User: What surface does this binder cover on its target, a DUF7479 domain-containing protein from Thermodesulfobacteriota?

Target: MQRFPELIEKYAGWRCERCNEVLVPGPVRLEYLNVTFDVELPVCPKCAQTLIPEELATGKMLEVERILEDK

Starting minibinder: SINLAEFFLRLYLLLVFAGMKGDFEEMFEGFKELAEELIEELEEEEEFQELVDAMREVIESEGSIKEKKKALRKAIRLMRKNYRKMFKKLQ

Structure prediction before any mutation:
């Protein structure tokens, strides 16, 4: 399972926008087009809303921008 | 209105797929679907107009793979630049 302990700590105390519950670190199984992977992310204990930390999203966007660059 | 947290989760999954050498056309079509949803959320927002325009260019792209990649890269770059502003809507 992929973990991001510094990001989990950074987002400690953040709340779900729907439930106003404090998000807790939890295992999340992500699936897309027959690809699955397990990752630890902040999750709402009430509605299961999952937070994608900004750092993960923007880092992946940079990676994809490089892949799409005309080589 | 869309659920932004779920939207960002779907966006992240698409980006991971692209990084794992997923099929370009599948990724491009997946991005168009997400772009349509995000445009509906942002088209009335003055601060996101450059991003909205770039996403529309992707949706309307009918050229070569090279032209599609260029349009998509521009849209992703603008999403990255505006991500914090969109992310704040989750708070």
């Amino acid at each position: 399972m992929q973990r991001f302990p510094e990001l989990i700590e950074k987002y400690a105390g953040w709340r779900c926008e729907r439930c106003n519950e404090v998000l807790v670190p939890g295992p999340v199984r992500l699936e897309y087009l027959n690809v699955t992977f397990d990752v630890e992310l902040p999750v709402c204990p009430k509605c299961a809303q999952t937070l994608i930390p900004e750092e993960l999203a923007t880092g992946k966007m940079l990676e994809v921008e490089r892949i799409l660059e005309d080589k | 209105s869309i659920n932004l947290a779920e939207f960002f989760l779907r966006l992240y999954l698409l980006l991971v797929f692209a990084g794992m050498k997923g099929d370009f056309e599948e990724m491009f079509e997946g991005f168009k679907e997400l772009a349509e949803e995000l445009i509906e959320e942002l088209e009335e927002e003055e601060e996101f107009q450059e991003l909205v325009d770039a996403m529309r260019e992707v949706i309307e792209s009918e050229g070569s793979i090279k032209e599609k990649k260029k349009a998509l890269r521009k849209a992703i770059r603008l999403m990255r630049k505006n991500y914090r502003k969109m992310f704040k809507k989750l708070q």

Expert: It covers a helical stretch and the neighboring strands and loops, where hydrophobic side chains lie among charged ones. All structures and outcomes here come from computation, so they are plausible but untested by experiment. Each round makes one replacement in the template, the best binder so far.

User: What happens with serine in place of Asp23, a loop residue with no lasting target contact?

Expert: The ranking holds level, and the template stays. Serine also finds no partner, although binder Leu9 picks up target Thr50.

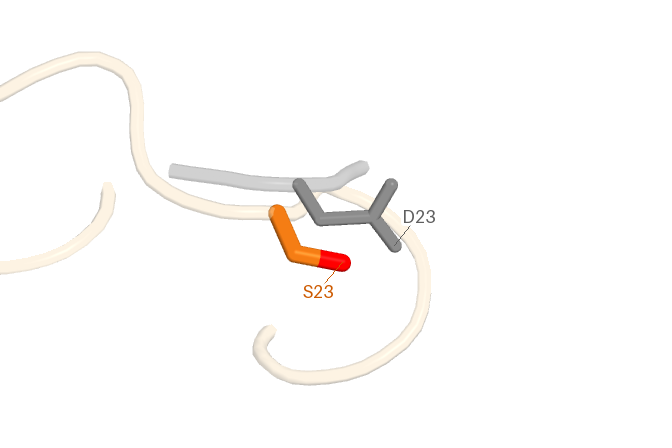
Serine in place of Asp23, with the old side chain gray, the new one orange, and no target residue near enough to appear in blue. Throughout, dashed lines are the polar contacts of just the one model drawn; some don't hold up in repeat predictions, and the text doesn't count them.

User: Leu14, in helix 1, rests against target Tyr32. How does glutamate fare there?

Expert: It is predicted to bind worse and is dropped. Glutamate hydrogen-bonds to Tyr32, but the binder moves, and its Tyr12 and Leu15 lose contacts. The new bond probably cannot repay the cost of partly burying a charge.

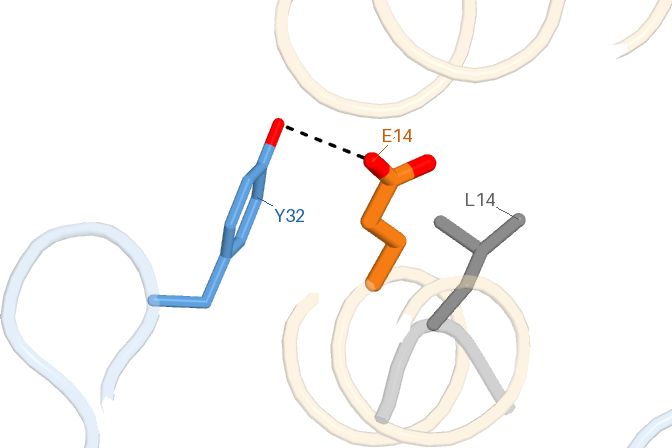
Glutamate in place of Leu14, beside target Tyr32.

User: And leucine in place of Phe8, which only grazes target Ile52 from helix 1?

Expert: The modelled interface improves, making this the template. Leucine still only grazes Ile52, while binder Met20 gains target Phe37. The smaller side chain may let the helix settle, though the contacts offer little explanation.

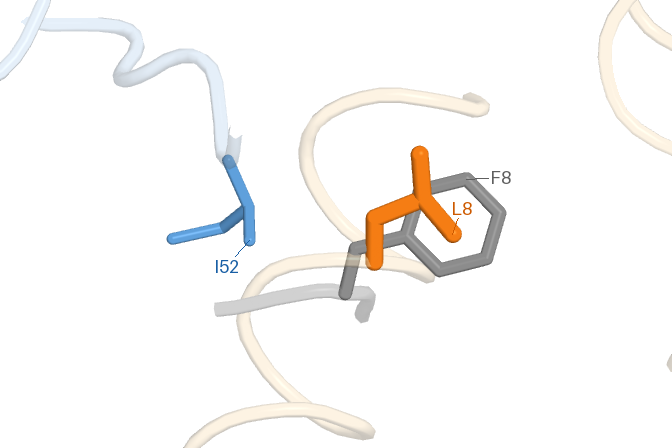
Leucine in place of Phe8, near target Ile52.

User: In helix 4, Arg80 lies against target Thr58, Met61 and Leu62 and forms a salt bridge with Glu65. What about glutamate?

Expert: It ranks far lower and is rejected. The binder has no reliable predicted placement, so new contacts cannot be read. Reversing the charge likely turns attraction to Glu65 into repulsion, while sacrificing arginine's long packing surface.

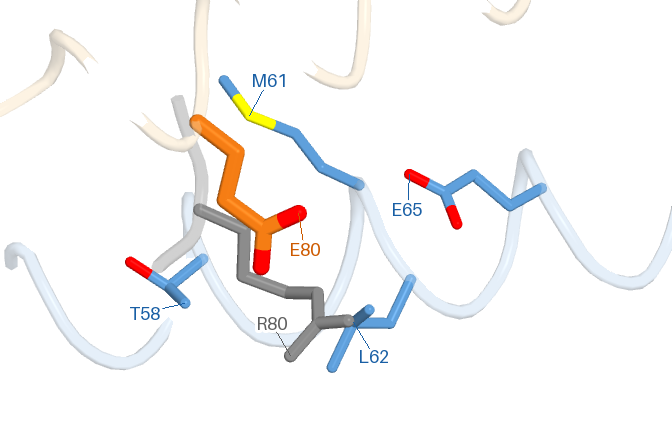
Glutamate in place of Arg80, with target Thr58, Met61, Leu62 and Glu65.

User: What does valine do in place of Leu13, which meets target Leu30 from helix 1?

Expert: This design is predicted to bind better and becomes the template. Valine reaches both Leu30 and Tyr32, and binder Leu8, Leu9 and Leu14 gain contacts, though Leu11 and Met20 lose some. A shorter side chain may seat the helix closer to the target's strands.

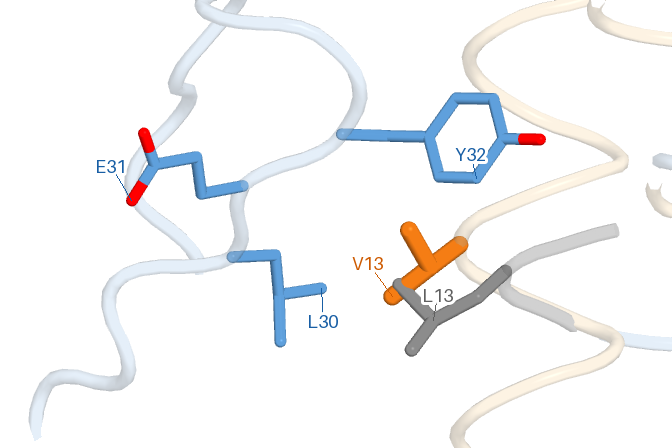
Valine in place of Leu13, with target Leu30, Glu31 and Tyr32.

User: Ala5, early in that helix, touches target Gln49. How about valine here?

Expert: The modelled interface deteriorates sharply, so alanine stays. Valine meets target Thr50 instead, and contacts rearrange along the helix, with binder Tyr12 losing target Ile52 and Phe17 losing target Tyr32. The added bulk seems to disturb the helix's seating.

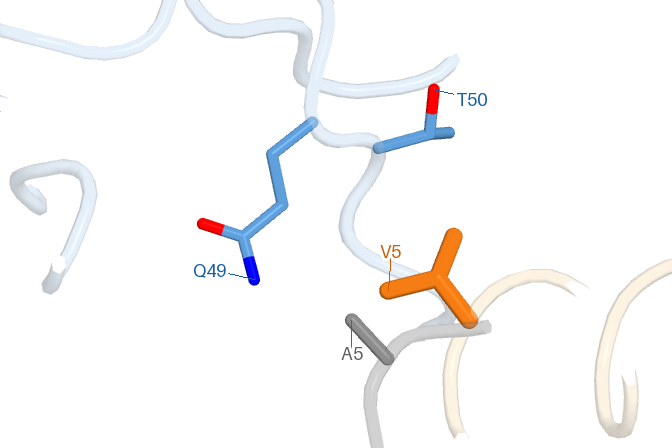
Valine in place of Ala5, near target Gln49 and Thr50.

User: Leu15, in helix 1, sits against target Lys60, Met61 and Val64. What if it becomes asparagine?

Expert: Predicted binding is far worse, and leucine is retained. Asparagine keeps Lys60 and Val64 but loses Met61, and the binder repositions, giving up contacts near the start of helix 1. A short polar amide is probably a poor match for this greasy patch.

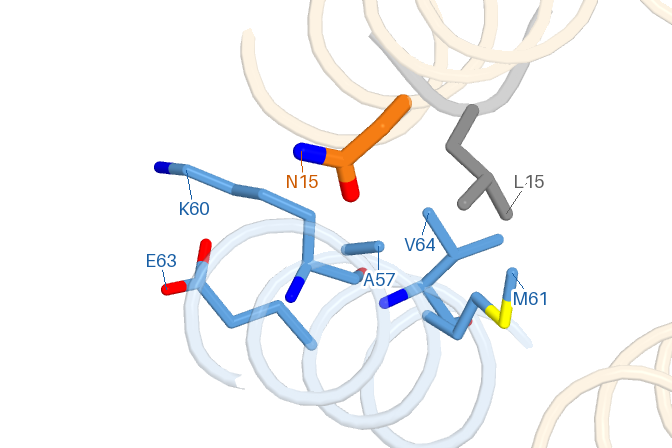
Asparagine in place of Leu15, with target Ala57, Lys60, Met61, Glu63 and Val64.

User: And tyrosine in place of Asn3, a loop residue that skims target Arg18 and Gln49?

Expert: It ranks about the same and is not adopted. Tyrosine leans on Arg18 and hydrogen-bonds to Gln49, but such contacts at an exposed edge may be worth little.

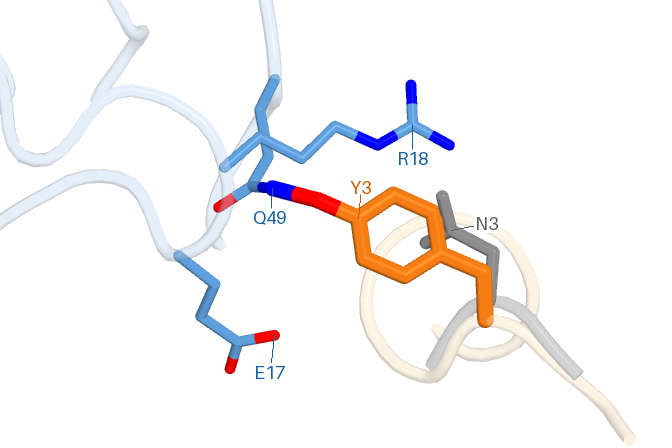
Tyrosine in place of Asn3, near target Glu17, Arg18 and Gln49.

User: Glu26, in helix 2, touches target Leu33 and makes a backbone hydrogen bond to target Tyr32. What does arginine do?

Expert: Predicted binding is essentially unchanged, as is the template. Both interactions survive, although binder Phe17 and Met20 see their contacts alter. Neither interaction appears to depend on charge.

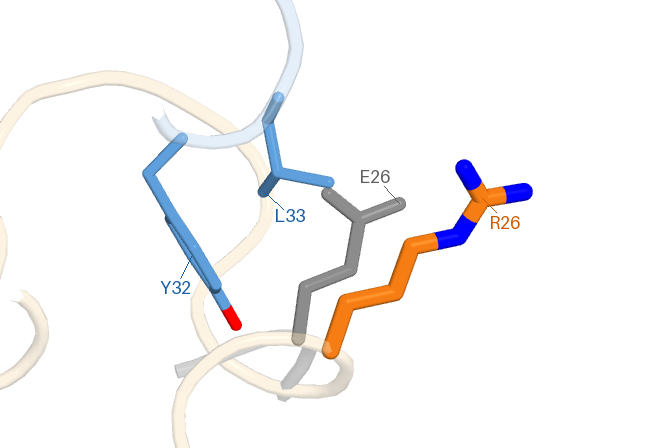
Arginine in place of Glu26, beside target Tyr32 and Leu33.

User: What about asparagine in place of Arg77, which lies against target Glu65 from helix 4?

Expert: The ranking hardly moves, so arginine remains. Asparagine keeps the contact and adds a hydrogen bond to Glu65, suggesting that a positive charge is optional here.

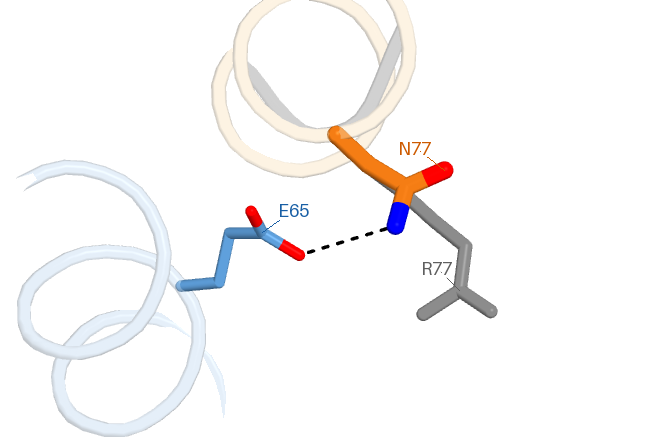
Asparagine in place of Arg77, beside target Glu65.

User: Further along, Arg84 touches target Glu54 and forms a salt bridge with it. How does lysine compare?

Expert: The two rank alike, and the template stands. Lysine preserves the contact and the bridge, presumably because it too is long and positive.

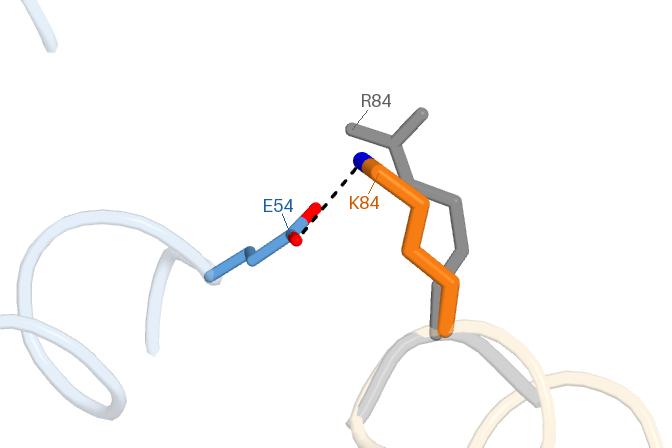
Lysine in place of Arg84, beside target Glu54.

User: And isoleucine in place of Leu9, which contacts target Thr50 and Ile52 from helix 1?

Expert: The modelled interface is no better or worse, so leucine stays. Isoleucine keeps both partners, and binder Leu11 regains target Met61. This spot seems to accept either hydrophobic shape.

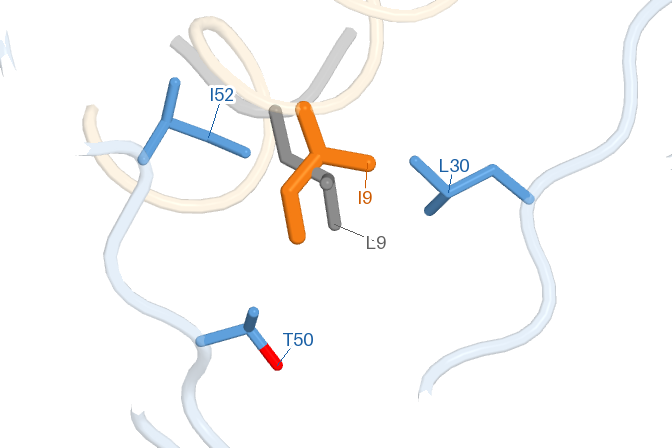
Isoleucine in place of Leu9, with target Leu30, Thr50 and Ile52.

User: What about the same replacement at Leu15, against target Lys60, Met61 and Val64?

Expert: That ranks far lower and is discarded. Isoleucine keeps those partners, yet binder Ala5, Leu9 and Tyr12 lose target Gln49, Thr50 and Ile52 respectively, just as with asparagine. Together, these replacements suggest that the helix needs leucine's shape here as well as its hydrophobicity.

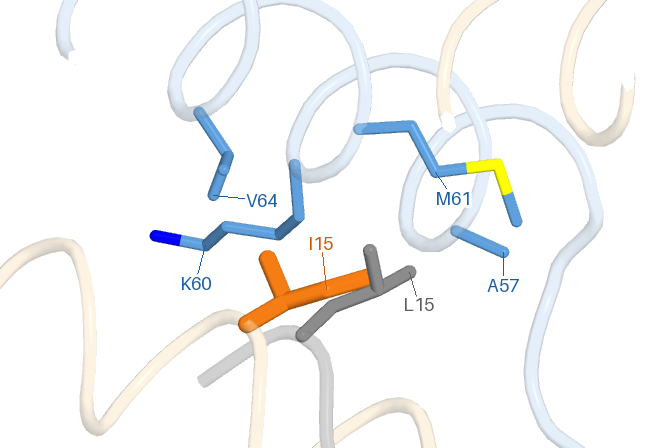
Isoleucine in place of Leu15, with target Ala57, Lys60, Met61 and Val64.

User: Tyr12, in helix 1, nestles against target Leu30, Ile52 and Leu56. What happens with tryptophan?

Expert: A large deterioration in the modelled interface leaves tyrosine in place. Tryptophan keeps Ile52 and Leu56 but trades Leu30 for Ala57, and binder Leu9 loses target Thr50. The bigger ring probably fits this space poorly.

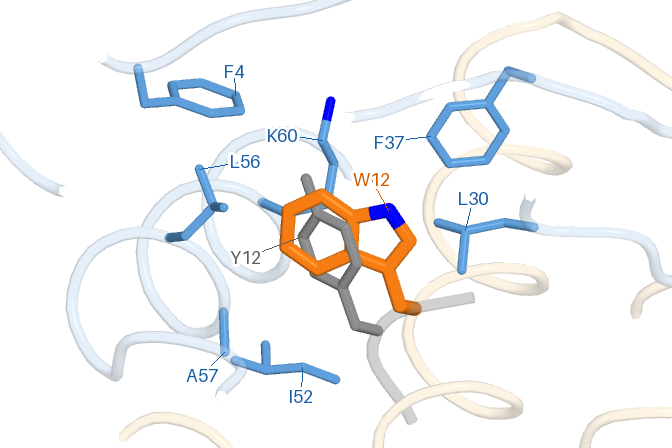
Tryptophan in place of Tyr12, among target Phe4, Leu30, Phe37, Ile52, Leu56, Ala57 and Lys60.

User: How does glutamine do in place of Glu26, with its Leu33 contact and backbone bond to Tyr32 on the target?

Expert: It ranks level with the template and is not kept. Both interactions persist, so negative, positive and neutral side chains all appear acceptable.

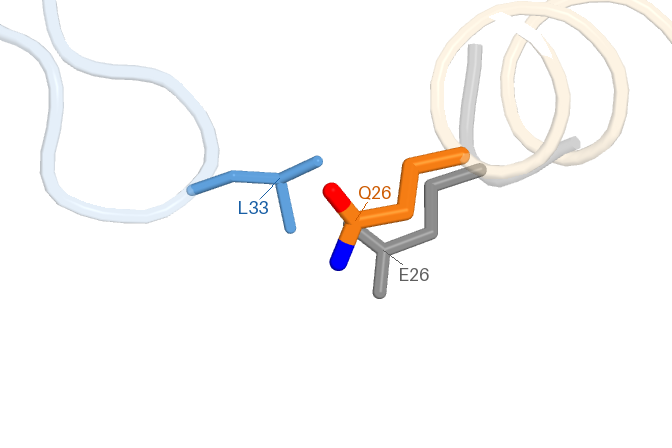
Glutamine in place of Glu26, beside target Leu33.

User: Ile76, in helix 4, presses on target Met61 and Glu65. What about methionine?

Expert: The design is predicted to bind worse, so isoleucine remains. Methionine has the same partners, while binder Phe24 gains target Leu68 and Leu9 loses target Thr50. These contacts do not clearly explain the drop, but a more flexible side chain may pack less firmly.

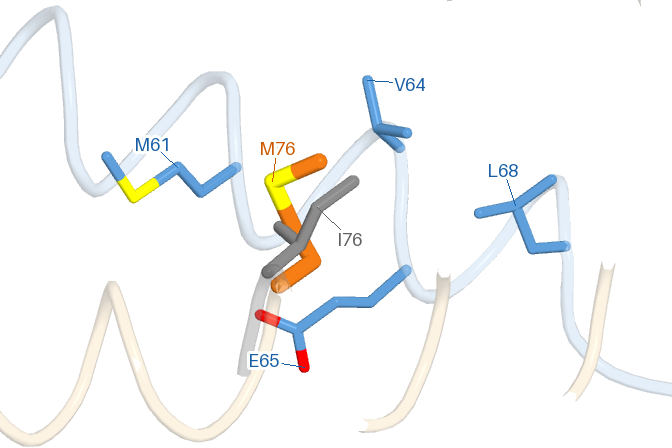
Methionine in place of Ile76, with target Met61, Val64, Glu65 and Leu68.

User: And threonine in place of Val16, which touches target Phe37 from helix 1?

Expert: It ranks higher and takes over as the template. Threonine contacts target Lys60 instead. Binder Arg10 gains target Leu30 and Tyr32, and Ala5 moves from target Gln49 to Ile52, while Leu9 and Tyr12 lose contacts. Threonine is about valine's size, and its hydroxyl may suit the lysine's polar surroundings, though no hydrogen bond is evident.

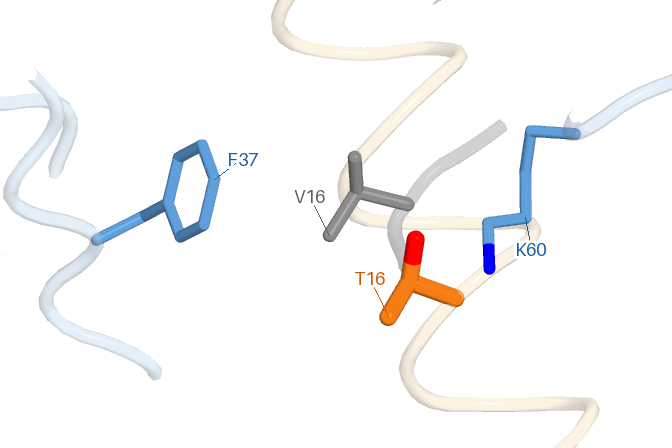
Threonine in place of Val16, with target Phe37 and Lys60.

User: Lys66, in helix 4, has no persistent target contact. What does aspartate do there?

Expert: The ranking is much the same, and the template is unchanged. Aspartate also stays clear of the target, which probably explains the indifference to charge, although binder Val13 loses target Leu30.

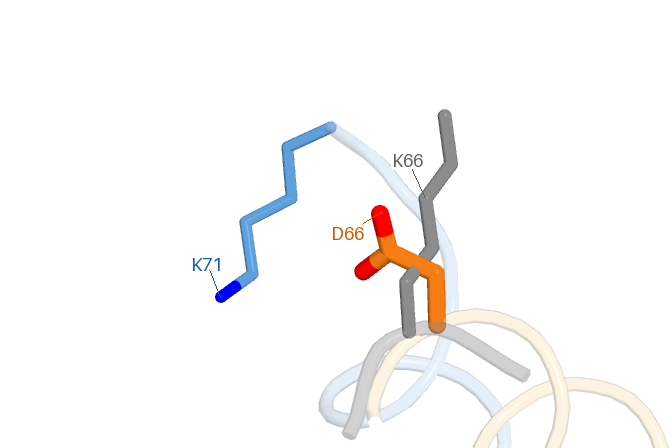
Aspartate in place of Lys66, with target Lys71 nearby.

User: Which design is best overall?

Expert: It carries leucine in place of Phe8, valine in place of Leu13 and threonine in place of Val16. It ranks far higher than the start, and its interface is predicted with confidence.

Final binder: SINLAEFLLRLYVLLTFAGMKGDFEEMFEGFKELAEELIEELEEEEEFQELVDAMREVIESEGSIKEKKKALRKAIRLMRKNYRKMFKKLQ

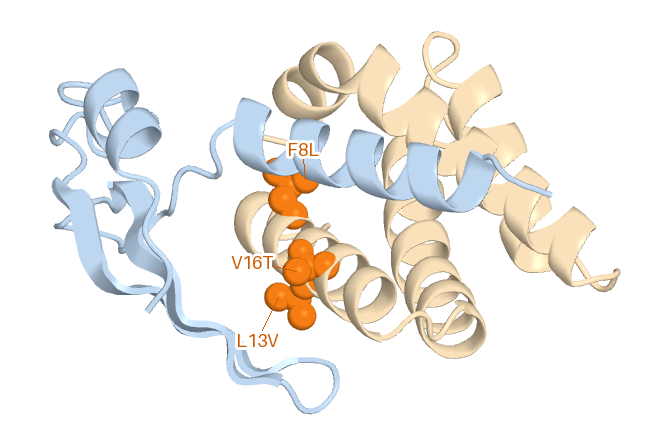
The final complex, with the target pale blue, the binder pale orange and the side chains that differ from the start as orange spheres.

User: So what does this target want from a binder?

Expert: The predictions favor an interface carried by binder helices 1 and 4. In helix 1, fit seems to matter more than bulk: small alanine at 5, leucine at 8 and leucine or isoleucine at 9 near target Ile52, tyrosine at 12 against target Leu56, and compact valine at 13 on the target's strands. They also favor leucine over glutamate at 14, leucine specifically at 15 against target Met61 and Val64, and threonine at 16 beside target Lys60.

In helix 4, they favor isoleucine at 76 over target Met61, arginine at 80 paired with target Glu65, and arginine or lysine at 84 facing target Glu54. Binder Leu72, Arg73, Met79 and Tyr83 also line the target's helical stretch, but no round tests them. Positions 3, 23, 26, 66 and 77 tolerate the replacements tried.

The changes to avoid, by these predictions, are extra bulk at 5 or 12, glutamate at 14 or 80, asparagine or isoleucine at 15, and methionine at 76. An added hydrogen bond alone is no promise of better predicted binding.